Interviewer: What chemical problem does this site on a bacterial antibiotic biosynthesis monooxygenase pose?

Designer: Its helices, strands and loops mix greasy side chains with charged ones. A nanobody has to cover the former without stranding the latter away from water or a partner.

Interviewer: The target sequence is MTIRVVAHVIAKPDQIEALKALTLSILEPTRQESGCIQYELHQNLQDPTDFTFIEEWESEAALEAHLQTPHLQAAMAQLDGIVAAMPDIRSYQRLG

The starting nanobody is QLQLVESGGGLVQAGGSLRLSCTASGFAIMMGWFRQGPGKEREFVASITVSDGTTYYADSVKGRFTISRDNAKNTLYLQMNSLKSEDTAVYYCAAGFLQAPYRERLYAYWGKGTRVTVSS

The predicted pose of the binder on its target:
């Protein structure tokens, strides 16, 4: 059973372009990870500060490995001063 | 790299109290405490969601232990009251980037542990 992840990352109003560049930078490295089925970044049409990832992973082990990758860890380390709030990152099992 | 340093462990008599501390060097979404007693597998003790302070406890410690965090110092605490011999363990501070309060495997970062010994 695959695992879905939704991650909401909200920029400070004056850091929209910085967060956009940072979040875009991890797309290709993440898509090349073993077990990454889907990794898509979206910007909220009504709120340009809201950058939301929609993800799918083959297994909990694949998601665990992703969380330990250098590219994700480096990106998380750069969020201080850029985000308005701590990211809201949740995992789901699809029911329907 | 997120680094976690525990302190506050020691020897205490049953019924006593200890306060554990864990200083974090960076950003995390979940922080928690796990412990490993002699001859046992590591088990969940307590965790806290960093953004809103929501706490989670194992049944065996509920009502006796209190997890808290000081945002300004980026420091996690575990206040342990009414200690029992069964609480003897190495206590580990853990942190992760996912809201998964109970799932040990989803905590990516771990301290080296601090030893708590409860004597009768």

How should we read the comparisons?

Designer: Every structure and outcome is a computed prediction, with no experiment behind it. Each candidate is compared with the template, the best design so far. Mutations are always in the nanobody, and numbering runs sequentially along each chain.

Interviewer: What does V50→I + R105→W do?

Designer: Computed binding goes down. In the template, V50 in CDR2 touches target M86, and R105 in CDR3 forms salt bridges with target E60 and E64. The candidate has no reliable placement. Losing that charge may hurt, but neither mutation is isolated.

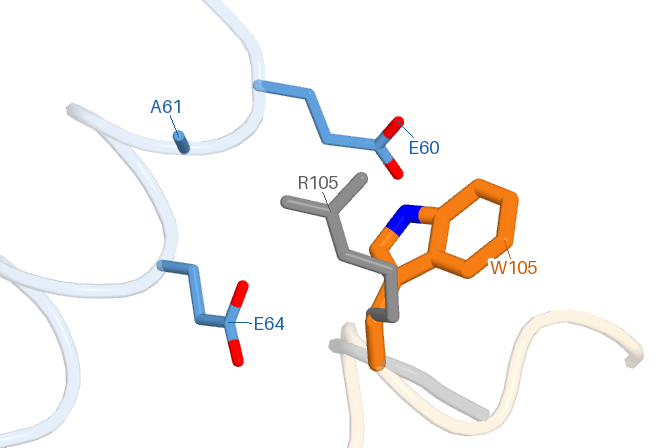
R105→W laid onto the template's pose near target E60, A61 and E64, with the old side chain gray, the new orange and target residues blue. Dashes in these pictures mark polar contacts in a single prediction; a bond that most other predictions lack is treated as absent in the text.

Interviewer: And F27→K + L98→I?

Designer: Computed binding rises sharply, making this the template. In CDR3, I98 keeps leucine's contacts with target L63 and I89 and adds V5 and L67. In CDR1, K27 keeps target M86 but gives up M76 and P87. Isoleucine's better fit between helix and strands probably drives the gain, although the mutations come together.

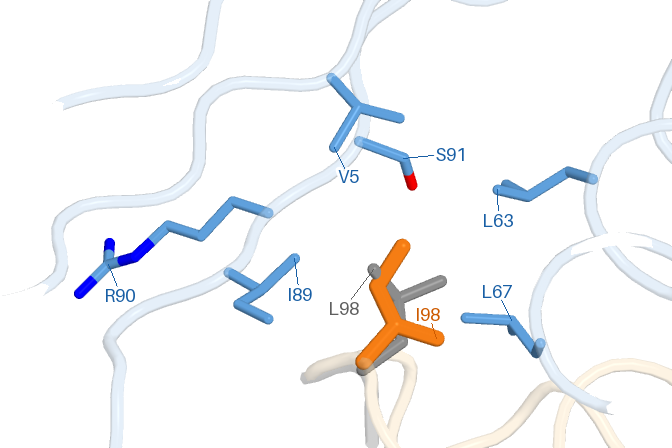
L98→I among target V5, L63, L67 and I89.

Interviewer: What about I98→Y + R105→G?

Designer: Computed binding falls steeply, and the pose becomes uncertain. Tyrosine may be too large for isoleucine's hydrophobic pocket, while glycine cannot pair with the target's glutamates.

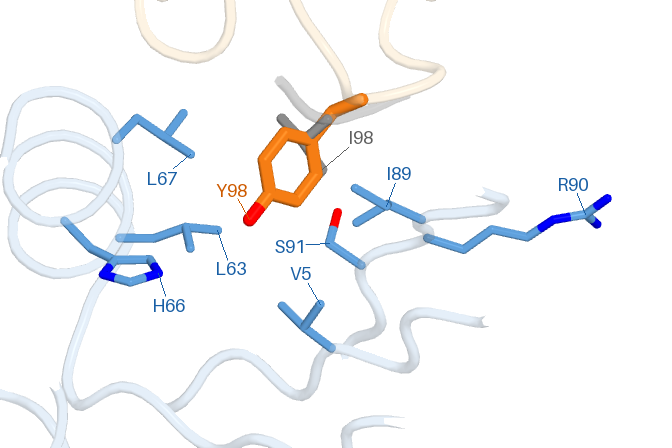
I98→Y near target V5, L63, H66 and L67.

Interviewer: How does I98→T + R103→K fare?

Designer: It sends computed binding far down, with no dependable pose. Threonine is branched like isoleucine but would bring a hydroxyl among hydrocarbons. Lysine keeps the charge that R103 offers target E60, so I suspect the threonine more.

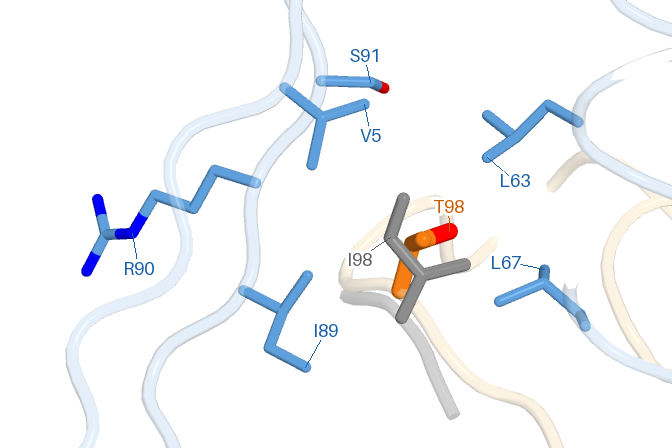
I98→T laid onto the template's pose, beside target V5, L63, L67 and I89.

Interviewer: Suppose we take R105→Q + L106→I.

Designer: Computed binding drops a long way, and the complex is unresolved. Glutamine cannot make R105's salt bridges. L106 lies along the target helix at E60, L63, E64 and L67, where branching nearer the backbone may fit poorly.

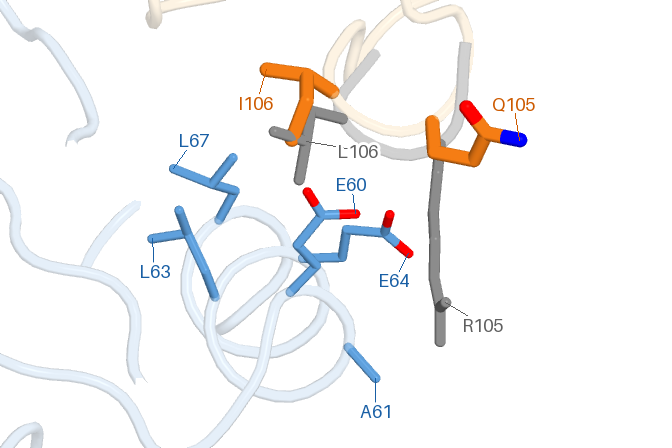
R105→Q + L106→I by target E60, L63, E64 and L67.

Interviewer: What happens with A28→K + I98→V?

Designer: There is a large fall in computed binding, and no trustworthy pose. A28 only grazes target M86, whereas I98 reaches into the pocket. Valine may leave a gap there, though the added lysine could also interfere.

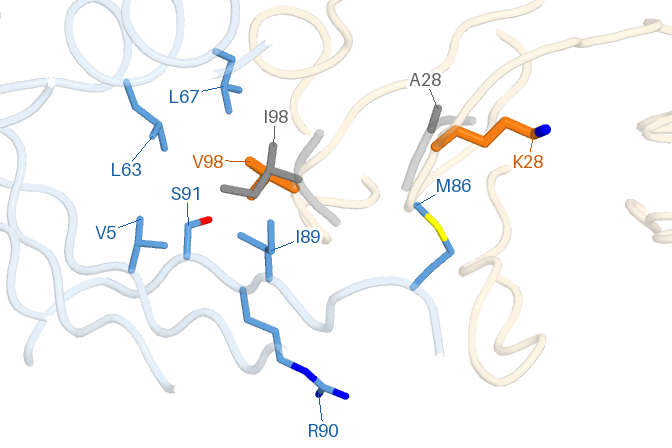
A28→K + I98→V with target V5, L63, L67, M86 and I89.

Interviewer: And S51→Y + F97→W?

Designer: Computed binding goes down heavily. In CDR3, F97 rests against target Q73 and M76, while tryptophan keeps only M76. Y51 finds no lasting partner where serine brushes target M86. R105 also loses its bridge to target E60, suggesting that extra bulk shifts the loop.

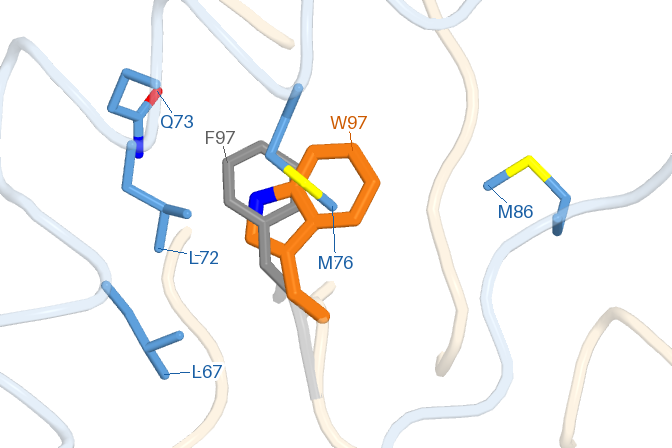
F97→W near target L72, Q73 and M76.

Interviewer: What comes of K27→I + I29→V?

Designer: Computed binding goes up, and both mutations join the template. I27 extends beyond target M86 to L79 and D80, plausibly suiting this mostly greasy patch better than lysine. The smaller V29 keeps target I89 but releases M76 and P87. Elsewhere, V50 and S51 settle against target M86, so the benefit may be distributed.

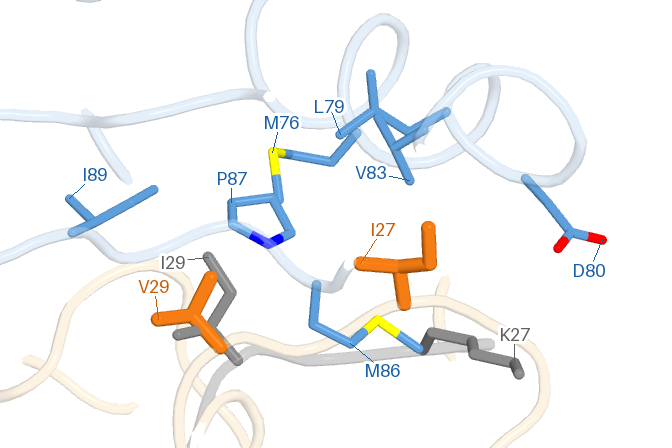
K27→I + I29→V beside target L79, D80, M86 and I89.

Interviewer: How about I27→F + F97→W?

Designer: Computed binding plunges, leaving no credible placement. Both mutations enlarge side chains that already touch the target, I27 at L79, D80 and M86, and F97 at L72, Q73 and M76. Crowding is a possible cause.

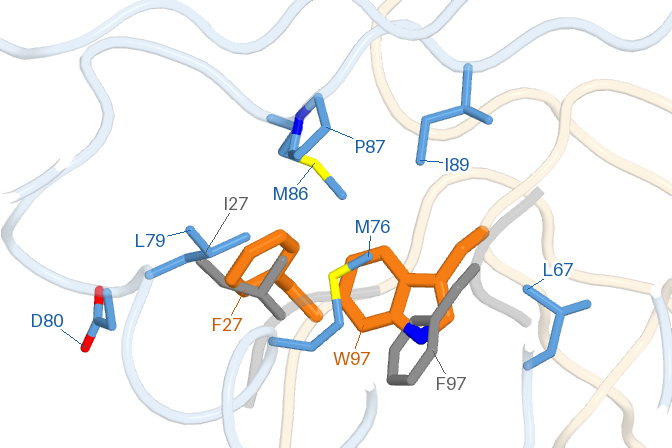
I27→F + F97→W with target M76, L79, D80 and M86.

Interviewer: And F97→W + Q99→Y?

Designer: That lowers computed binding greatly. W97 keeps phenylalanine's partners. Y99 retains the backbone hydrogen bond to target I89 and leans on R90, but loses glutamine's hydrogen bond to D88. I98 also leaves target V5, so the loop may sit less well.

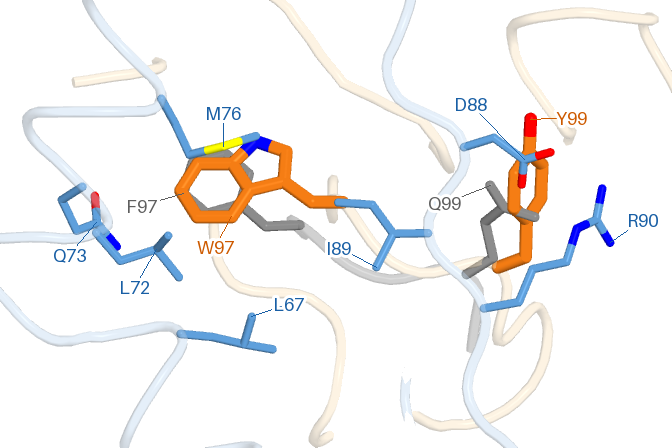
F97→W + Q99→Y near target Q73, M76, D88, I89 and R90.

Interviewer: What does I27→F + Q99→Y give?

Designer: Much lower computed binding. F27 gains target M76 and P87 while losing D80, and Y99 again trades the bond to target D88 for contact with R90. Added aromatic surface apparently cannot replace glutamine's polar bonding, though F27 may share the blame.

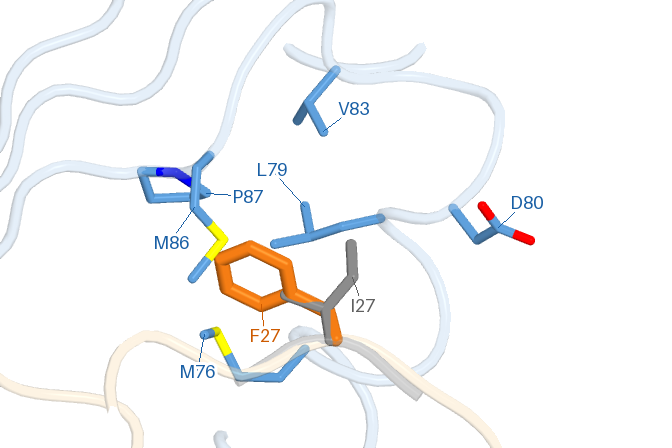
I27→F among target M76, L79, M86 and P87.

Interviewer: What about S51→F + L106→F?

Designer: Computed binding climbs, and this becomes the template. Position 51 moves from target M86 to P87 and D88, where a ring offers a broad face to proline. F106 stays on target E60, L63 and E64 but loses L67. The contacts do not settle which mutation helps.

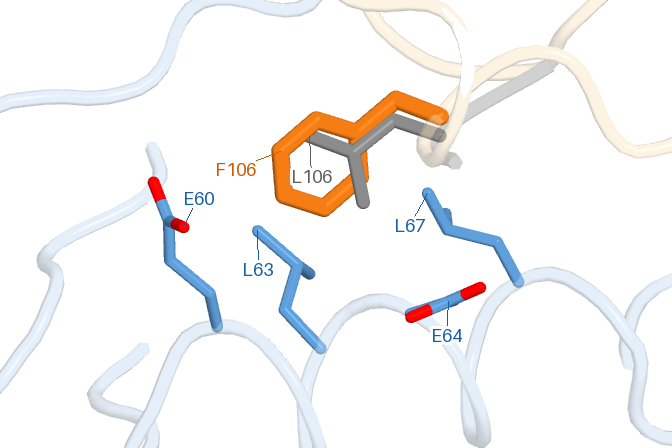
L106→F beside target E60, L63, E64 and L67.

Interviewer: And F51→N + R103→Y?

Designer: Down goes computed binding. N51 exchanges the ring's packing for a hydrogen bond to the backbone of target M86. Y103 loses the salt bridge to target E60 and finds no stable replacement. Either loss could matter.

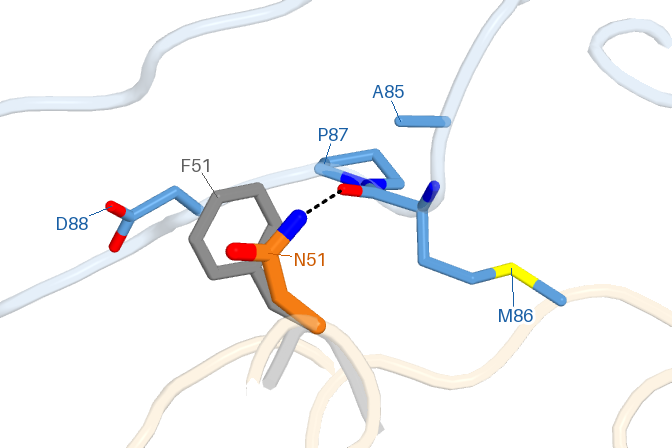
F51→N near target A85, M86, P87 and D88.

Interviewer: How does Q99→Y + Y109→Q compare?

Designer: Computed binding declines. Y99 again lacks the bond to target D88. At the end of CDR3, Q109 still hydrogen-bonds to target Q73 but loses tyrosine's packing against it, which may add to the cost.

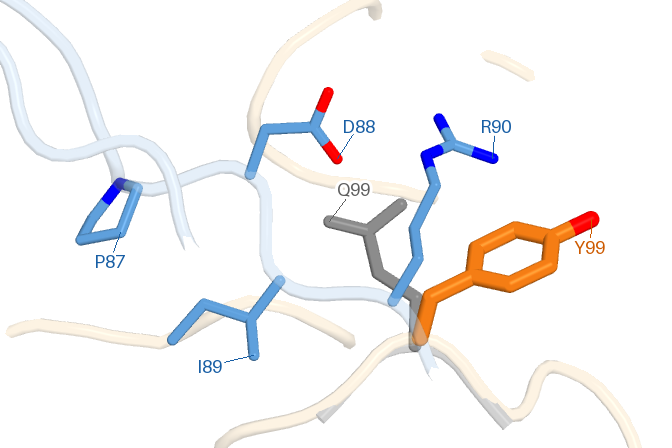
Q99→Y alongside target P87, D88, I89 and R90.

Interviewer: What follows from Q99→I + R103→A?

Designer: A decrease in computed binding. I99 preserves backbone pairing with target I89, but its side chain cannot hydrogen-bond to D88, and alanine abandons target E60. A new salt bridge from nanobody D52 to target R90 seemingly fails to compensate.

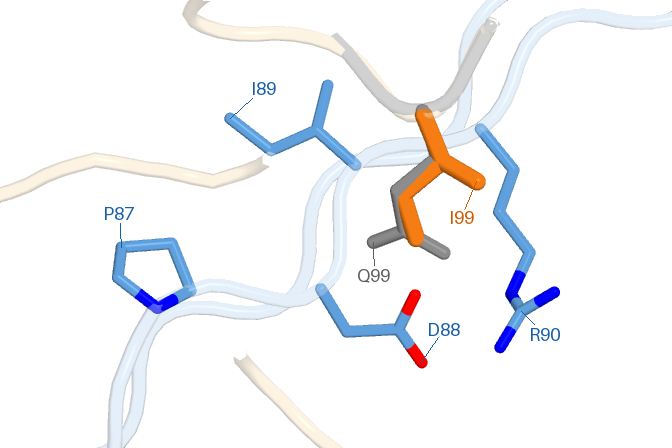
Q99→I by target D88, I89 and R90.

Interviewer: And F97→I + R103→H?

Designer: Computed binding sinks a long way. I97 keeps target M76 but swaps Q73 for L67 and L72. Histidine, shorter than arginine and mostly neutral, loses the bridge to target E60. Their separate costs are unknown.

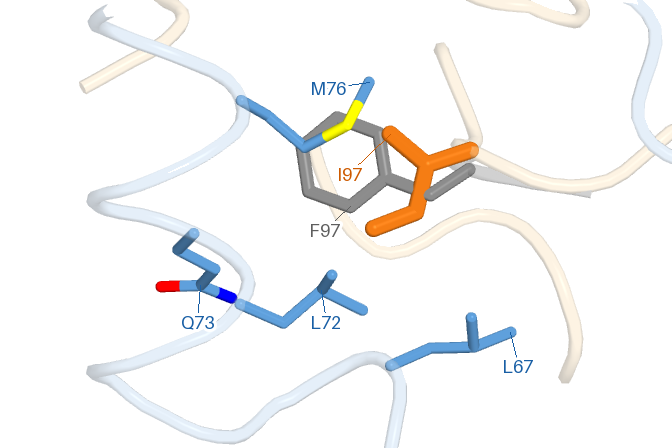
F97→I among target L67, L72, Q73 and M76.

Interviewer: What does F97→W + Q99→Y do on the current template?

Designer: Computed binding again drops steeply, this time without a reliable pose. The pair alters the residues facing target Q73, M76, D88 and I89, and having F51 and F106 does not rescue it.

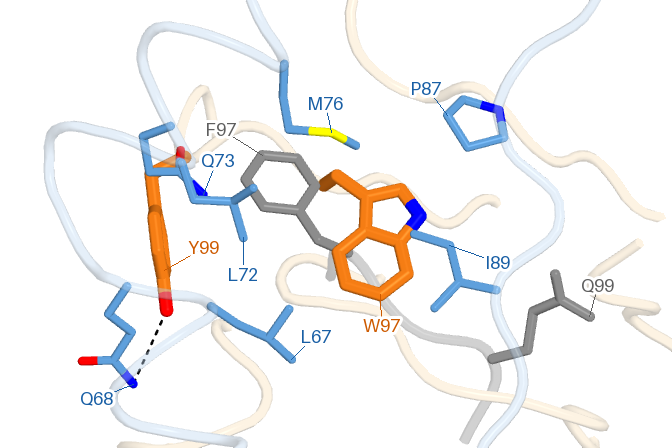
F97→W + Q99→Y with target L72, Q73, M76, P87 and I89.

Interviewer: Which design ranks best overall?

Designer: The one carrying F27→I + I29→V + S51→F + L98→I + L106→F relative to the start. Its computed binding is far higher, and its interface is confidently predicted.

Its sequence is QLQLVESGGGLVQAGGSLRLSCTASGIAVMMGWFRQGPGKEREFVASITVFDGTTYYADSVKGRFTISRDNAKNTLYLQMNSLKSEDTAVYYCAAGFIQAPYRERFYAYWGKGTRVTVSS

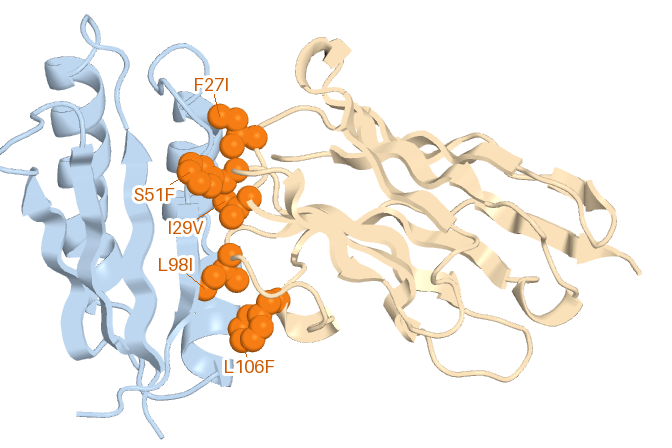
The whole final complex, with the target pale blue, the nanobody pale orange and side chains that differ from the start as orange spheres.

Interviewer: So what does this target want from a binder?

Designer: The predictions favor a closely fitted hydrophobic center in CDR3, with isoleucine at 98 against target V5, L63, L67 and I89, and phenylalanine at 97 against target Q73 and M76. Beside them, glutamine at 99 bonds to the target strand at D88 and I89. Arginines at 103 and 105 answer the target's acidic E60 and E64, F106 covers the same helix, and Y109 meets target Q73. Across the target's stretch from L79 to I89, they favor compact aliphatic residues at nanobody positions 27, 29 and 50, with phenylalanine at 51.

They disfavor candidates that put tryptophan at 97, replace Q99, remove either arginine, or make 98 smaller, polar or aromatic. Because the mutations all come in pairs, each preference at a single position remains an inference.